The target is ribonuclease H from Chitinophaga.

Target sequence: MINTAAIYTDGSCHPQSGQGAWVAIILTDGGKVVLSGSVQDTTHNRMELSAVIEGIKYVQNNFKDIQHLHIYADSQYVTGLMERQYKLSHANFITSKGTIIRNADMVQELYRLGAQIQLIFTKVKAHQKQGMHINYNIDADKLVRKIMREELRKRAF

Starting minibinder sequence: NPLKLSEEKRKKLYKVAEELFVELLSKEEIERLSKSMDPEEILEVADSLSEKFFKLARKKGIKVPVEQIGVIILVFLNSLYRFLVEYAEEQKKQ

Structure prediction before any mutation:
Amino acid sequence: MINTAAIYTDGSCHPQSGQGAWVAIILTDGGKVVLSGSVQDTTHNRMELSAVIEGIKYVQNNFKDIQHLHIYADSQYVTGLMERQYKLSHANFITSKGTIIRNADMVQELYRLGAQIQLIFTKVKAHQKQGMHINYNIDADKLVRKIMREELRKRAF
Amino acid sequence: NPLKLSEEKRKKLYKVAEELFVELLSKEEIERLSKSMDPEEILEVADSLSEKFFKLARKKGIKVPVEQIGVIILVFLNSLYRFLVEYAEEQKKQ
């Protein structure tokens, strides 16, 4: 029997302060779970990776019979990493100039997780915003913005 | 948990989905999908049928509250996976 889950992710970083936030909204046929976090001294790309990684880990730890995982990440950075997996792995995550790639720790973790469960990175289609459907990437974006406003306000005081 | 679907509701939704697949998918489509088991193609087919699925579910008295739409869509997608696997298993008996 094949079961699937869906993860809708978003991440953000305020460049001047280094304050970041991430959200993962997880759907199974039994319910919805919302994960989030805030991180200091980070980057936008690390927040997008965090949302995906933490979402996958939660599914693996809490749902034993999920075989396919549809990931809706509005991130060309993350999807590009999946396309380059064989290239980066064969180069031991080292650039042509002999330096370790950016975010190598998280990239290696993402690839390790993808060896354990089939990850399908799916683009959010415009028709998913029609009718009675709630686009959960919109919800993820709203929550990320809320967390960012709250964290930045704390810094102002 | 108000976002969880009861087992009874999930069973009703699976039955509605199966009725829809029998009515609307051609034998050629079922054969192609069951051979490939391509998640992107399966998602596209489920998405294309989703509006009719919600209409049929409502006609059968199944509530579709706004907050559950995402979970119910995922139940529908899983129903298509199940349908295709069952079709492939029946073909192996031939």
């Amino acid at each position: 029997m094949i079961n699937t889950a869906a993860i809708y992710t978003d991440g953000s970083c305020h460049p001047q302060s280094g304050q970041g936030a991430w959200v993962a909204i997880i759907l199974t046929d039994g319910g919805k779970v919302v994960l989030s976090g805030s991180v200091q001294d980070t980057t936008h790309n690390r927040m997008e990776l965090s949302a995906v990684i933490e979402g996958i880990k939660y599914v693996q730890n809490n749902f034993k019979d999920i075989q396919h995982l549809h990931i809706y990440a509005d991130s060309q950075y993350v999807t590009g990493l999946m396309e380059r997996q064989y290239k980066l792995s064969h180069a031991n995550f080292i650039t042509s100039k002999g330096t370790i790639i950016r975010n190598a720790d998280m990239v290696q973790e993402l690839y390790r997780l993808g060896a354990q469960i089939q990850l399908i990175f799916t683009k959010v289609k415009a028709h998913q915003k029609q009718g009675m459907h709630i686009n959960y990437n919109i919800d993820a974006d709203k929550l990320v913005r809320k967390i960012m406003r709250e964290e930045l306000r704390k810094r102002a005081f | 948990n108000p976002l969880k679907l009861s087992e009874e509701k999930r069973k009703k939704l699976y039955k509605v989905a199966e009725e829809l697949f029998v009515e609307l998918l051609s034998k050629e489509e079922i054969e192609r999908l069951s051979k490939s088991m391509d998640p992107e193609e399966i998602l596209e087919v489920a998405d294309s049928l989703s509006e009719k699925f919600f209409k049929l579910a409502r006609k059968k008295g199944i509530k579709v509250p706004v907050e559950q739409i995402g979970v119910i869509i995922l139940v529908f997608l899983n129903s298509l996976y199940r349908f295709l696997v069952e079709y492939a298993e029946e073909q192996k008996k031939q």

Nothing here is measured; every structure and outcome is a computed prediction.

## Design 1

Binder V66 sits in a loop with no steady target contact. Does V66E weaken or strengthen the grip on the target?

Result: Neither; the predicted grip is essentially unchanged. E66 only grazes target I134, so the new charge probably has little to act on. The starting sequence remains the incumbent, the best so far and the base for the next design.

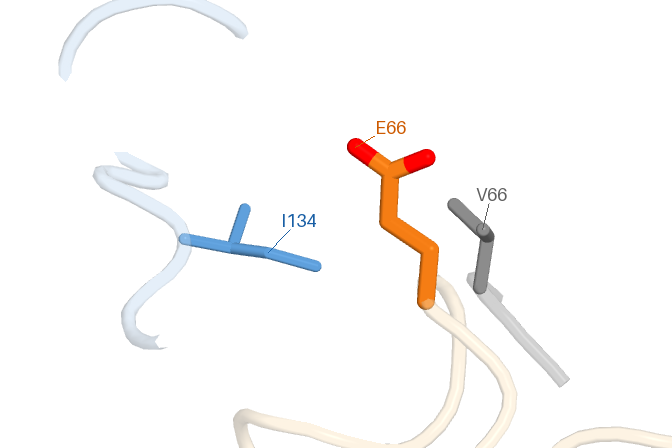
V66E near target I134, with the old side chain gray, the new one orange and the target blue. Here and below, any dashes link polar atoms that lie close in one sampled model; the discussion ignores those that don't recur across predictions.

## Design 2

Binder E44, in helix 3, forms a salt bridge with target K125, and V85, in helix 4, rests against target I2. Does E44D+V85R improve, impair or maintain binding?

Result: It is predicted to maintain binding, and the incumbent stays. The shorter acid still reaches target K125 and arginine still lies against target I2, which may explain the tolerance. Binder L5 gains a backbone hydrogen bond with target G30, while Y81 loses its hydrogen bond to target H68.

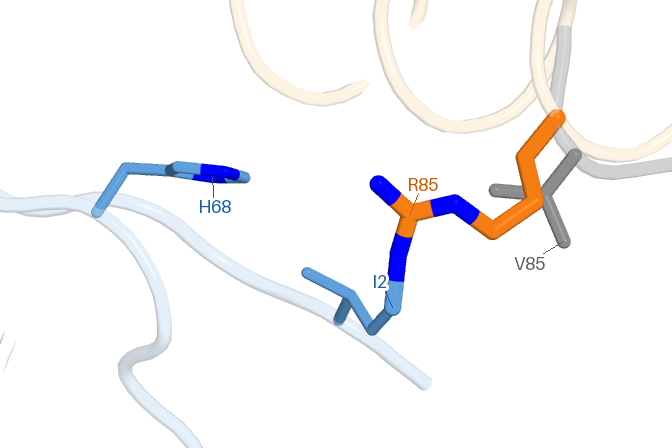
V85R with target I2 and H68.

## Design 3

Binder loop residue L5 brushes target D29 and G30, while R58, in helix 3, has no steady contact. If L5I+R58K were made, would binding suffer?

Result: No, predicted binding holds steady, and neither mutation is kept. Both preserve the side chain's character and leave its contacts as they were.

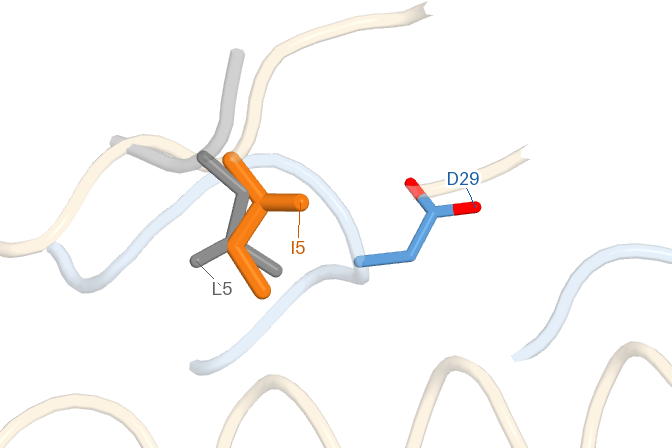
L5I beside target D29.

## Design 4

Binder loop residue K4 grazes target G30, and Y14, in helix 1, makes no lasting contact. Is K4R+Y14F a stronger binder than the incumbent?

Result: No, it is predicted to be equivalent and is set aside. R4 keeps the same charge and faint contact, and F14 still has no partner on the target.

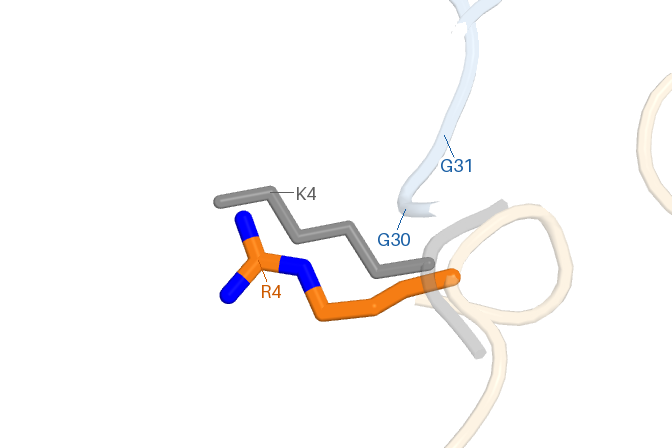
K4R with target G30 and G31.

## Design 5

In binder helix 4, Y81 lies against target I2, T4 and H68 and hydrogen-bonds to that histidine, while R82 skims target M1. Does Y81V+R82I weaken or strengthen the grip?

Result: It greatly weakens the predicted grip and is dropped. The variant cannot be placed reliably on the target, so its contacts are unknown. Valine lacks tyrosine's reach and hydroxyl, a plausible cause, though R82I may contribute.

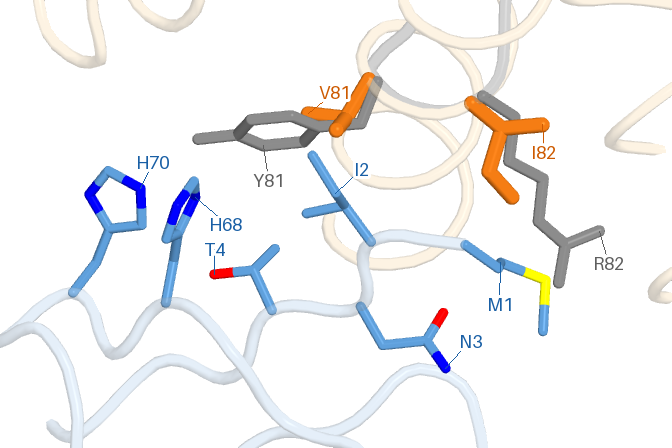
Y81V+R82I laid onto the incumbent's pose, with target M1, I2, N3, T4, H68 and H70.

## Design 6

Binder N78, in helix 4, touches target N3 and hydrogen-bonds to the backbone of target T4. Does N78H improve, impair or maintain binding?

Result: It severely impairs predicted binding, and N78 stays. No dependable bound arrangement emerges. A bond to a strand's backbone demands precise geometry, which the bulkier ring probably cannot reproduce.

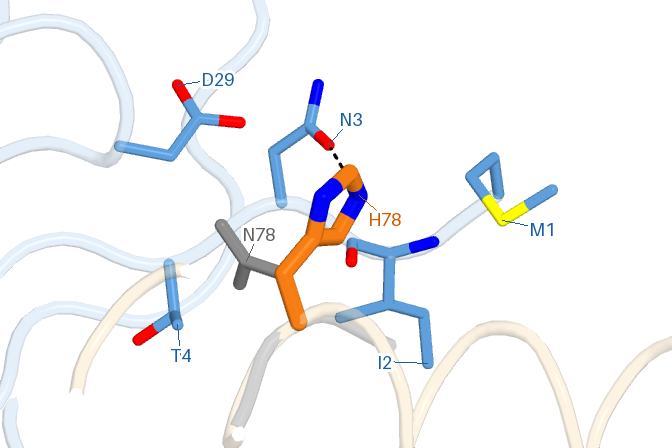
N78H among target M1, I2, N3, T4 and D29.

## Design 7

Binder I73, in helix 4, makes only glancing contact with target H133. If I73H were made, would binding suffer?

Result: No, predicted binding improves greatly, and this becomes the incumbent. H73 settles against target M132. A flat, partly polar ring may suit this methionine and its surroundings better than a branched hydrocarbon does.

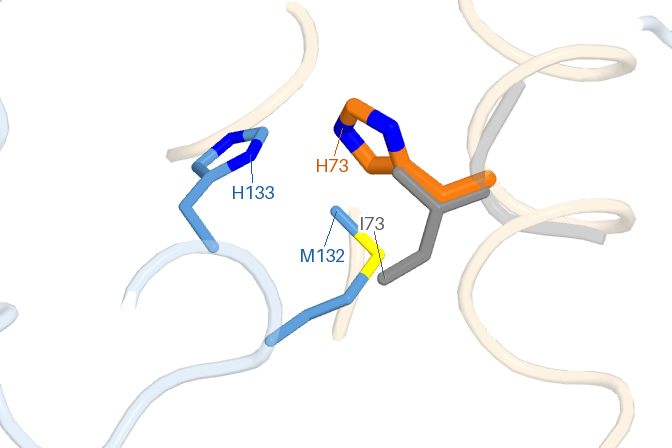
I73H with target M132 and H133.

## Design 8

In binder helix 4, V71 contacts target loop residues D29 and G31, and V85 contacts target I2. Is V71Q+V85E a stronger binder than the incumbent?

Result: Yes, it is predicted to be stronger, and both mutations carry forward. Q71 lies against target G31 and E85 against target I2. Polar side chains may suit these loops, but the contacts do not explain the gain, and neither mutation can be credited alone.

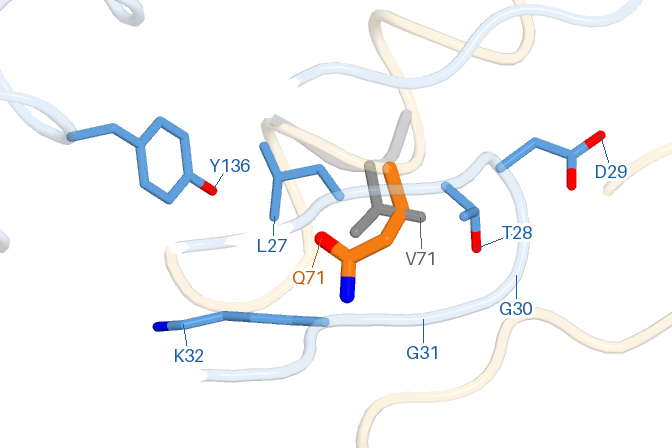
V71Q with target L27 through K32 and Y136.

## Design 9

Binder L5 now shares a backbone hydrogen bond with target G30, and R10, in helix 1, rests against target D29. Does L5M+R10E weaken or strengthen the grip?

Result: It weakens the predicted grip, so the incumbent stands. M5 loses steady contact, and E10 puts a negative charge beside target D29. Binder F54, H73 and L74 gain packing, but the salt bridge to target K125 and contacts with target I120 and Y136 are lost. Charge repulsion is a likely contributor, though its effect cannot be separated from that of L5M.

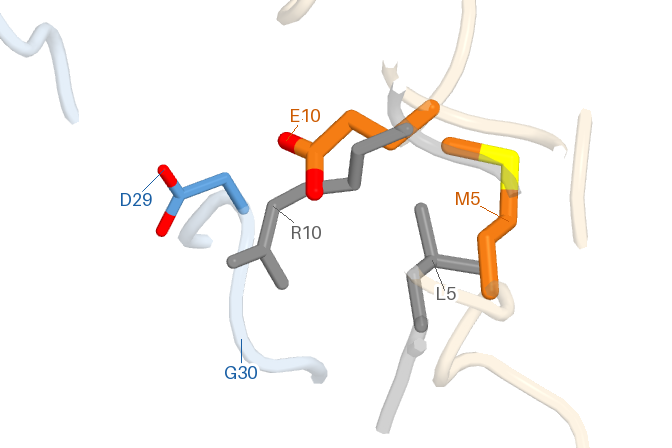
L5M+R10E with target D29 and G30.

## Design 10

Binder Y14, in helix 1, still has no steady target contact. Does Y14R improve, impair or maintain binding?

Result: It greatly improves predicted binding and joins the incumbent. R14 only brushes target D29, but binder L3 gains a backbone hydrogen bond with target K32, and L5 and R10 close against target G30. The positive charge may draw this region toward the acidic loop, consistent with the lack of gain from uncharged phenylalanine in design 4.

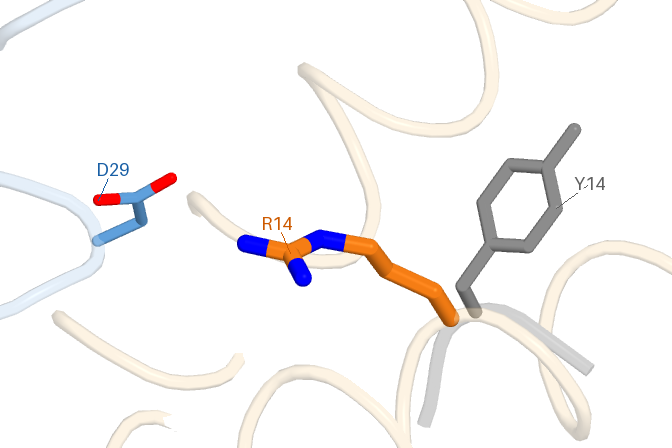
Y14R near target D29.

## Design 11

Binder D47, in helix 3, hydrogen-bonds to target H133 and has a backbone hydrogen bond to target Q130. Binder G70, in helix 4, bonds through its backbone to target Y136. If D47A+G70A were made, would binding suffer?

Result: Yes, predicted binding suffers badly, and both are discarded. A47 has no steady contact, and A70 touches target Y136 without the hydrogen bond. Contacts appear at target I134 and H70 while others vanish along target D29 to G31. Lost polar bonds, crowding by the methyl at position 70, or both may shift the binder.

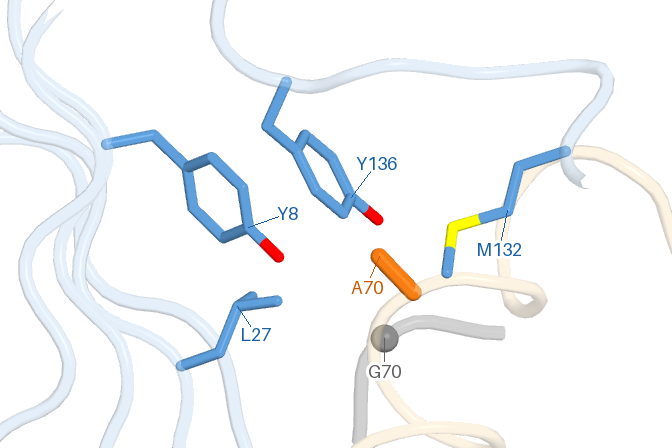
G70A with target Y8, L27, M132 and Y136.

## Design 12

In binder helix 3, E40 lies against target I120, and S48 skims target Q128 and Q130. Is E40V+S48N a stronger binder than the incumbent?

Result: No, it is computed to be equivalent and is not kept. V40 only grazes target I120 and N48 has no steady contact, suggesting that the original contacts matter little.

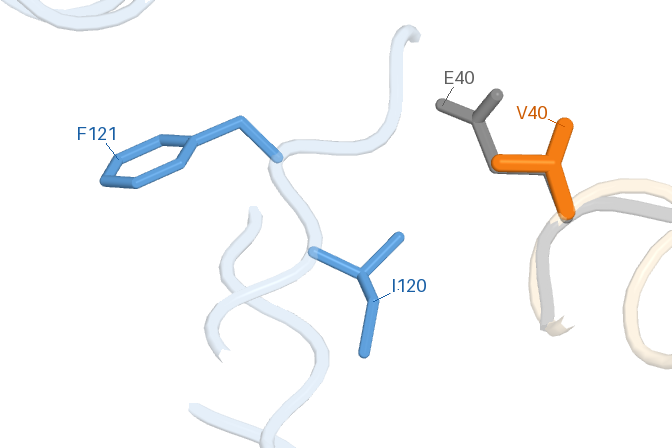
E40V with target I120 and F121.

## Design 13

Binder L43, in helix 3, nestles against target H70 and T122. Does L43Q weaken or strengthen the grip?

Result: It weakens the modelled grip, and leucine stays. Q43 keeps both contacts and adds hydrogen bonds to target H70, Y72 and T122, yet contacts with target G30, K32 and I120 are lost elsewhere. The new bonds may not repay the cost of stripping water from an amide.

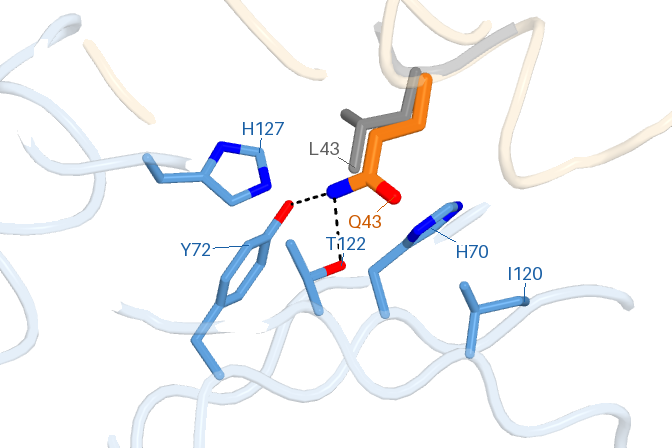
L43Q with target H70, Y72, I120, T122 and H127.

## Design 14

In binder helix 4, I69 rests on target M132, and the G70 backbone bonds to target Y136. Does I69M+G70F improve, impair or maintain binding?

Result: It sharply impairs predicted binding and is dropped. M69 merely brushes target G131 to H133. F70 contacts target A6, Y8, L27 and Y136, but the hydrogen bond disappears, as do the backbone bonds to target G30 and K32. Together with design 11, this suggests that a side chain at position 70 wedges the surfaces apart, although neither design isolates it.

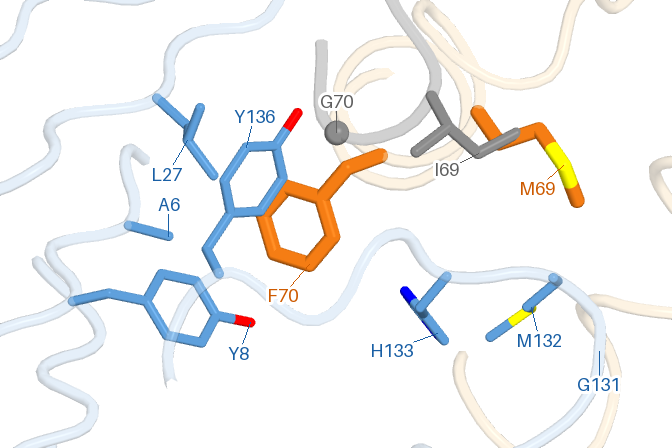
I69M+G70F with target A6, Y8, L27, G131 to H133 and Y136.

## Design 15

Binder L43 sits against target H70 and T122. If L43F were made, would binding suffer?

Result: Yes, binding is predicted to suffer, and the incumbent stays. F43 additionally reaches target Y72 and H133, and binder D47 gains a hydrogen bond to target Q128. These contacts do not explain the decline; since glutamine also fares worse, leucine may simply fit best of the three.

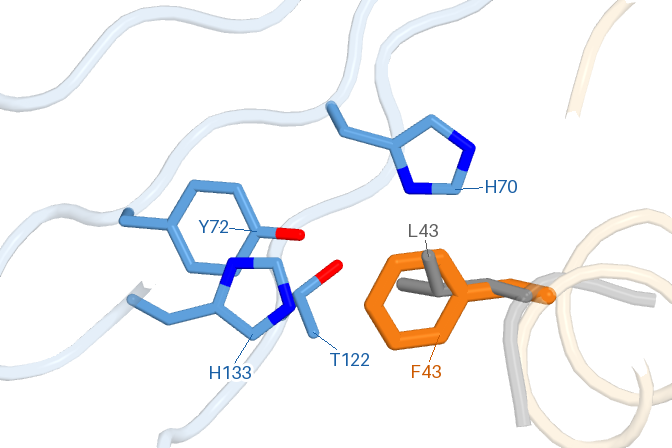
L43F with target H70, Y72, T122 and H133.

## Design 16

In the binder's loops, L5 lies against target G30 and shares a backbone hydrogen bond with it, while V66 grazes target Y136. Is L5V+V66E a stronger binder than the incumbent?

Result: Yes, it is predicted to be stronger, and both mutations are kept. V5 retains only the backbone bond, and E66 has no steady contact. Target D29 gains a salt bridge with binder R10 and packing from Q71, while binder L3 loses its bond to target K32. V66E was neutral in design 1, hinting that the smaller valine lets this region resettle, but that comparison uses a different background.

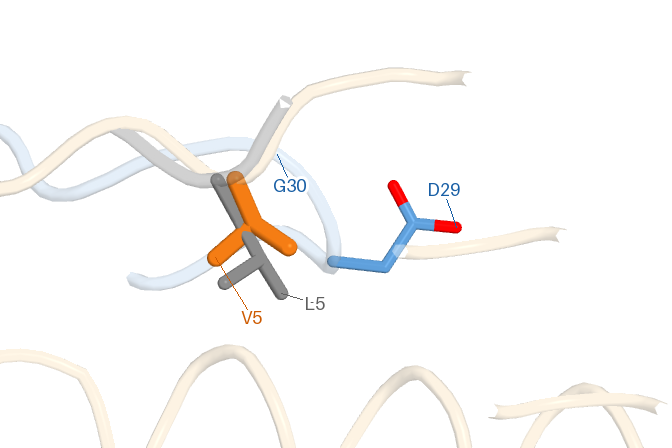
L5V with target D29 and G30.

## What the target wants

The best design carries L5V+Y14R+V66E+V71Q+I73H+V85E and is predicted to bind far better than the start.

Final sequence: NPLKVSEEKRKKLRKVAEELFVELLSKEEIERLSKSMDPEEILEVADSLSEKFFKLARKKGIKVPEEQIGQIHLVFLNSLYRFLEEYAEEQKKQ

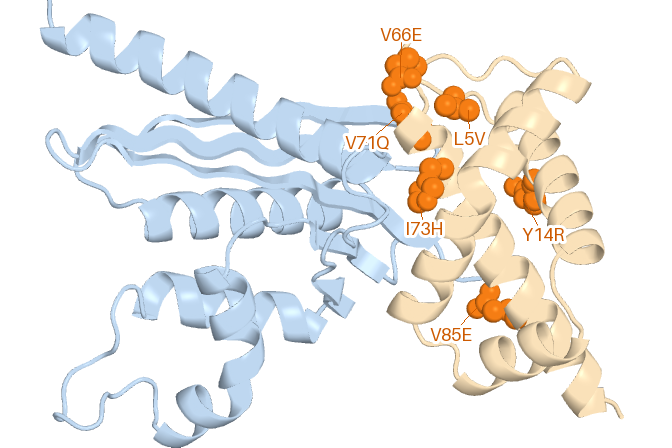
The final complex, with the target pale blue, the binder pale orange and side chains that differ from the start as orange spheres.

The predictions favor an interface built on binder helix 4: asparagine at 78 to bond with the backbone of target T4, histidine at 73 against target M132 and, judging from paired mutations, tyrosine at 81 against target H68 and glycine at 70 beside target Y136. Polar Q71 and E85 are favored as a pair.

On binder helix 3, they favor leucine at 43 and probably aspartate at 47 for target H133, while either acid at 44 reaches target K125. Around target D29 and G30, they favor arginine at binder position 14, probably arginine at 10, and a backbone hydrogen bond from position 5.

They discourage histidine at binder position 78 and glutamine or phenylalanine at 43, and, less certainly, an acid at 10, any side chain at 70 or a small one at 81. Extra contacts alone do not ensure better predicted binding.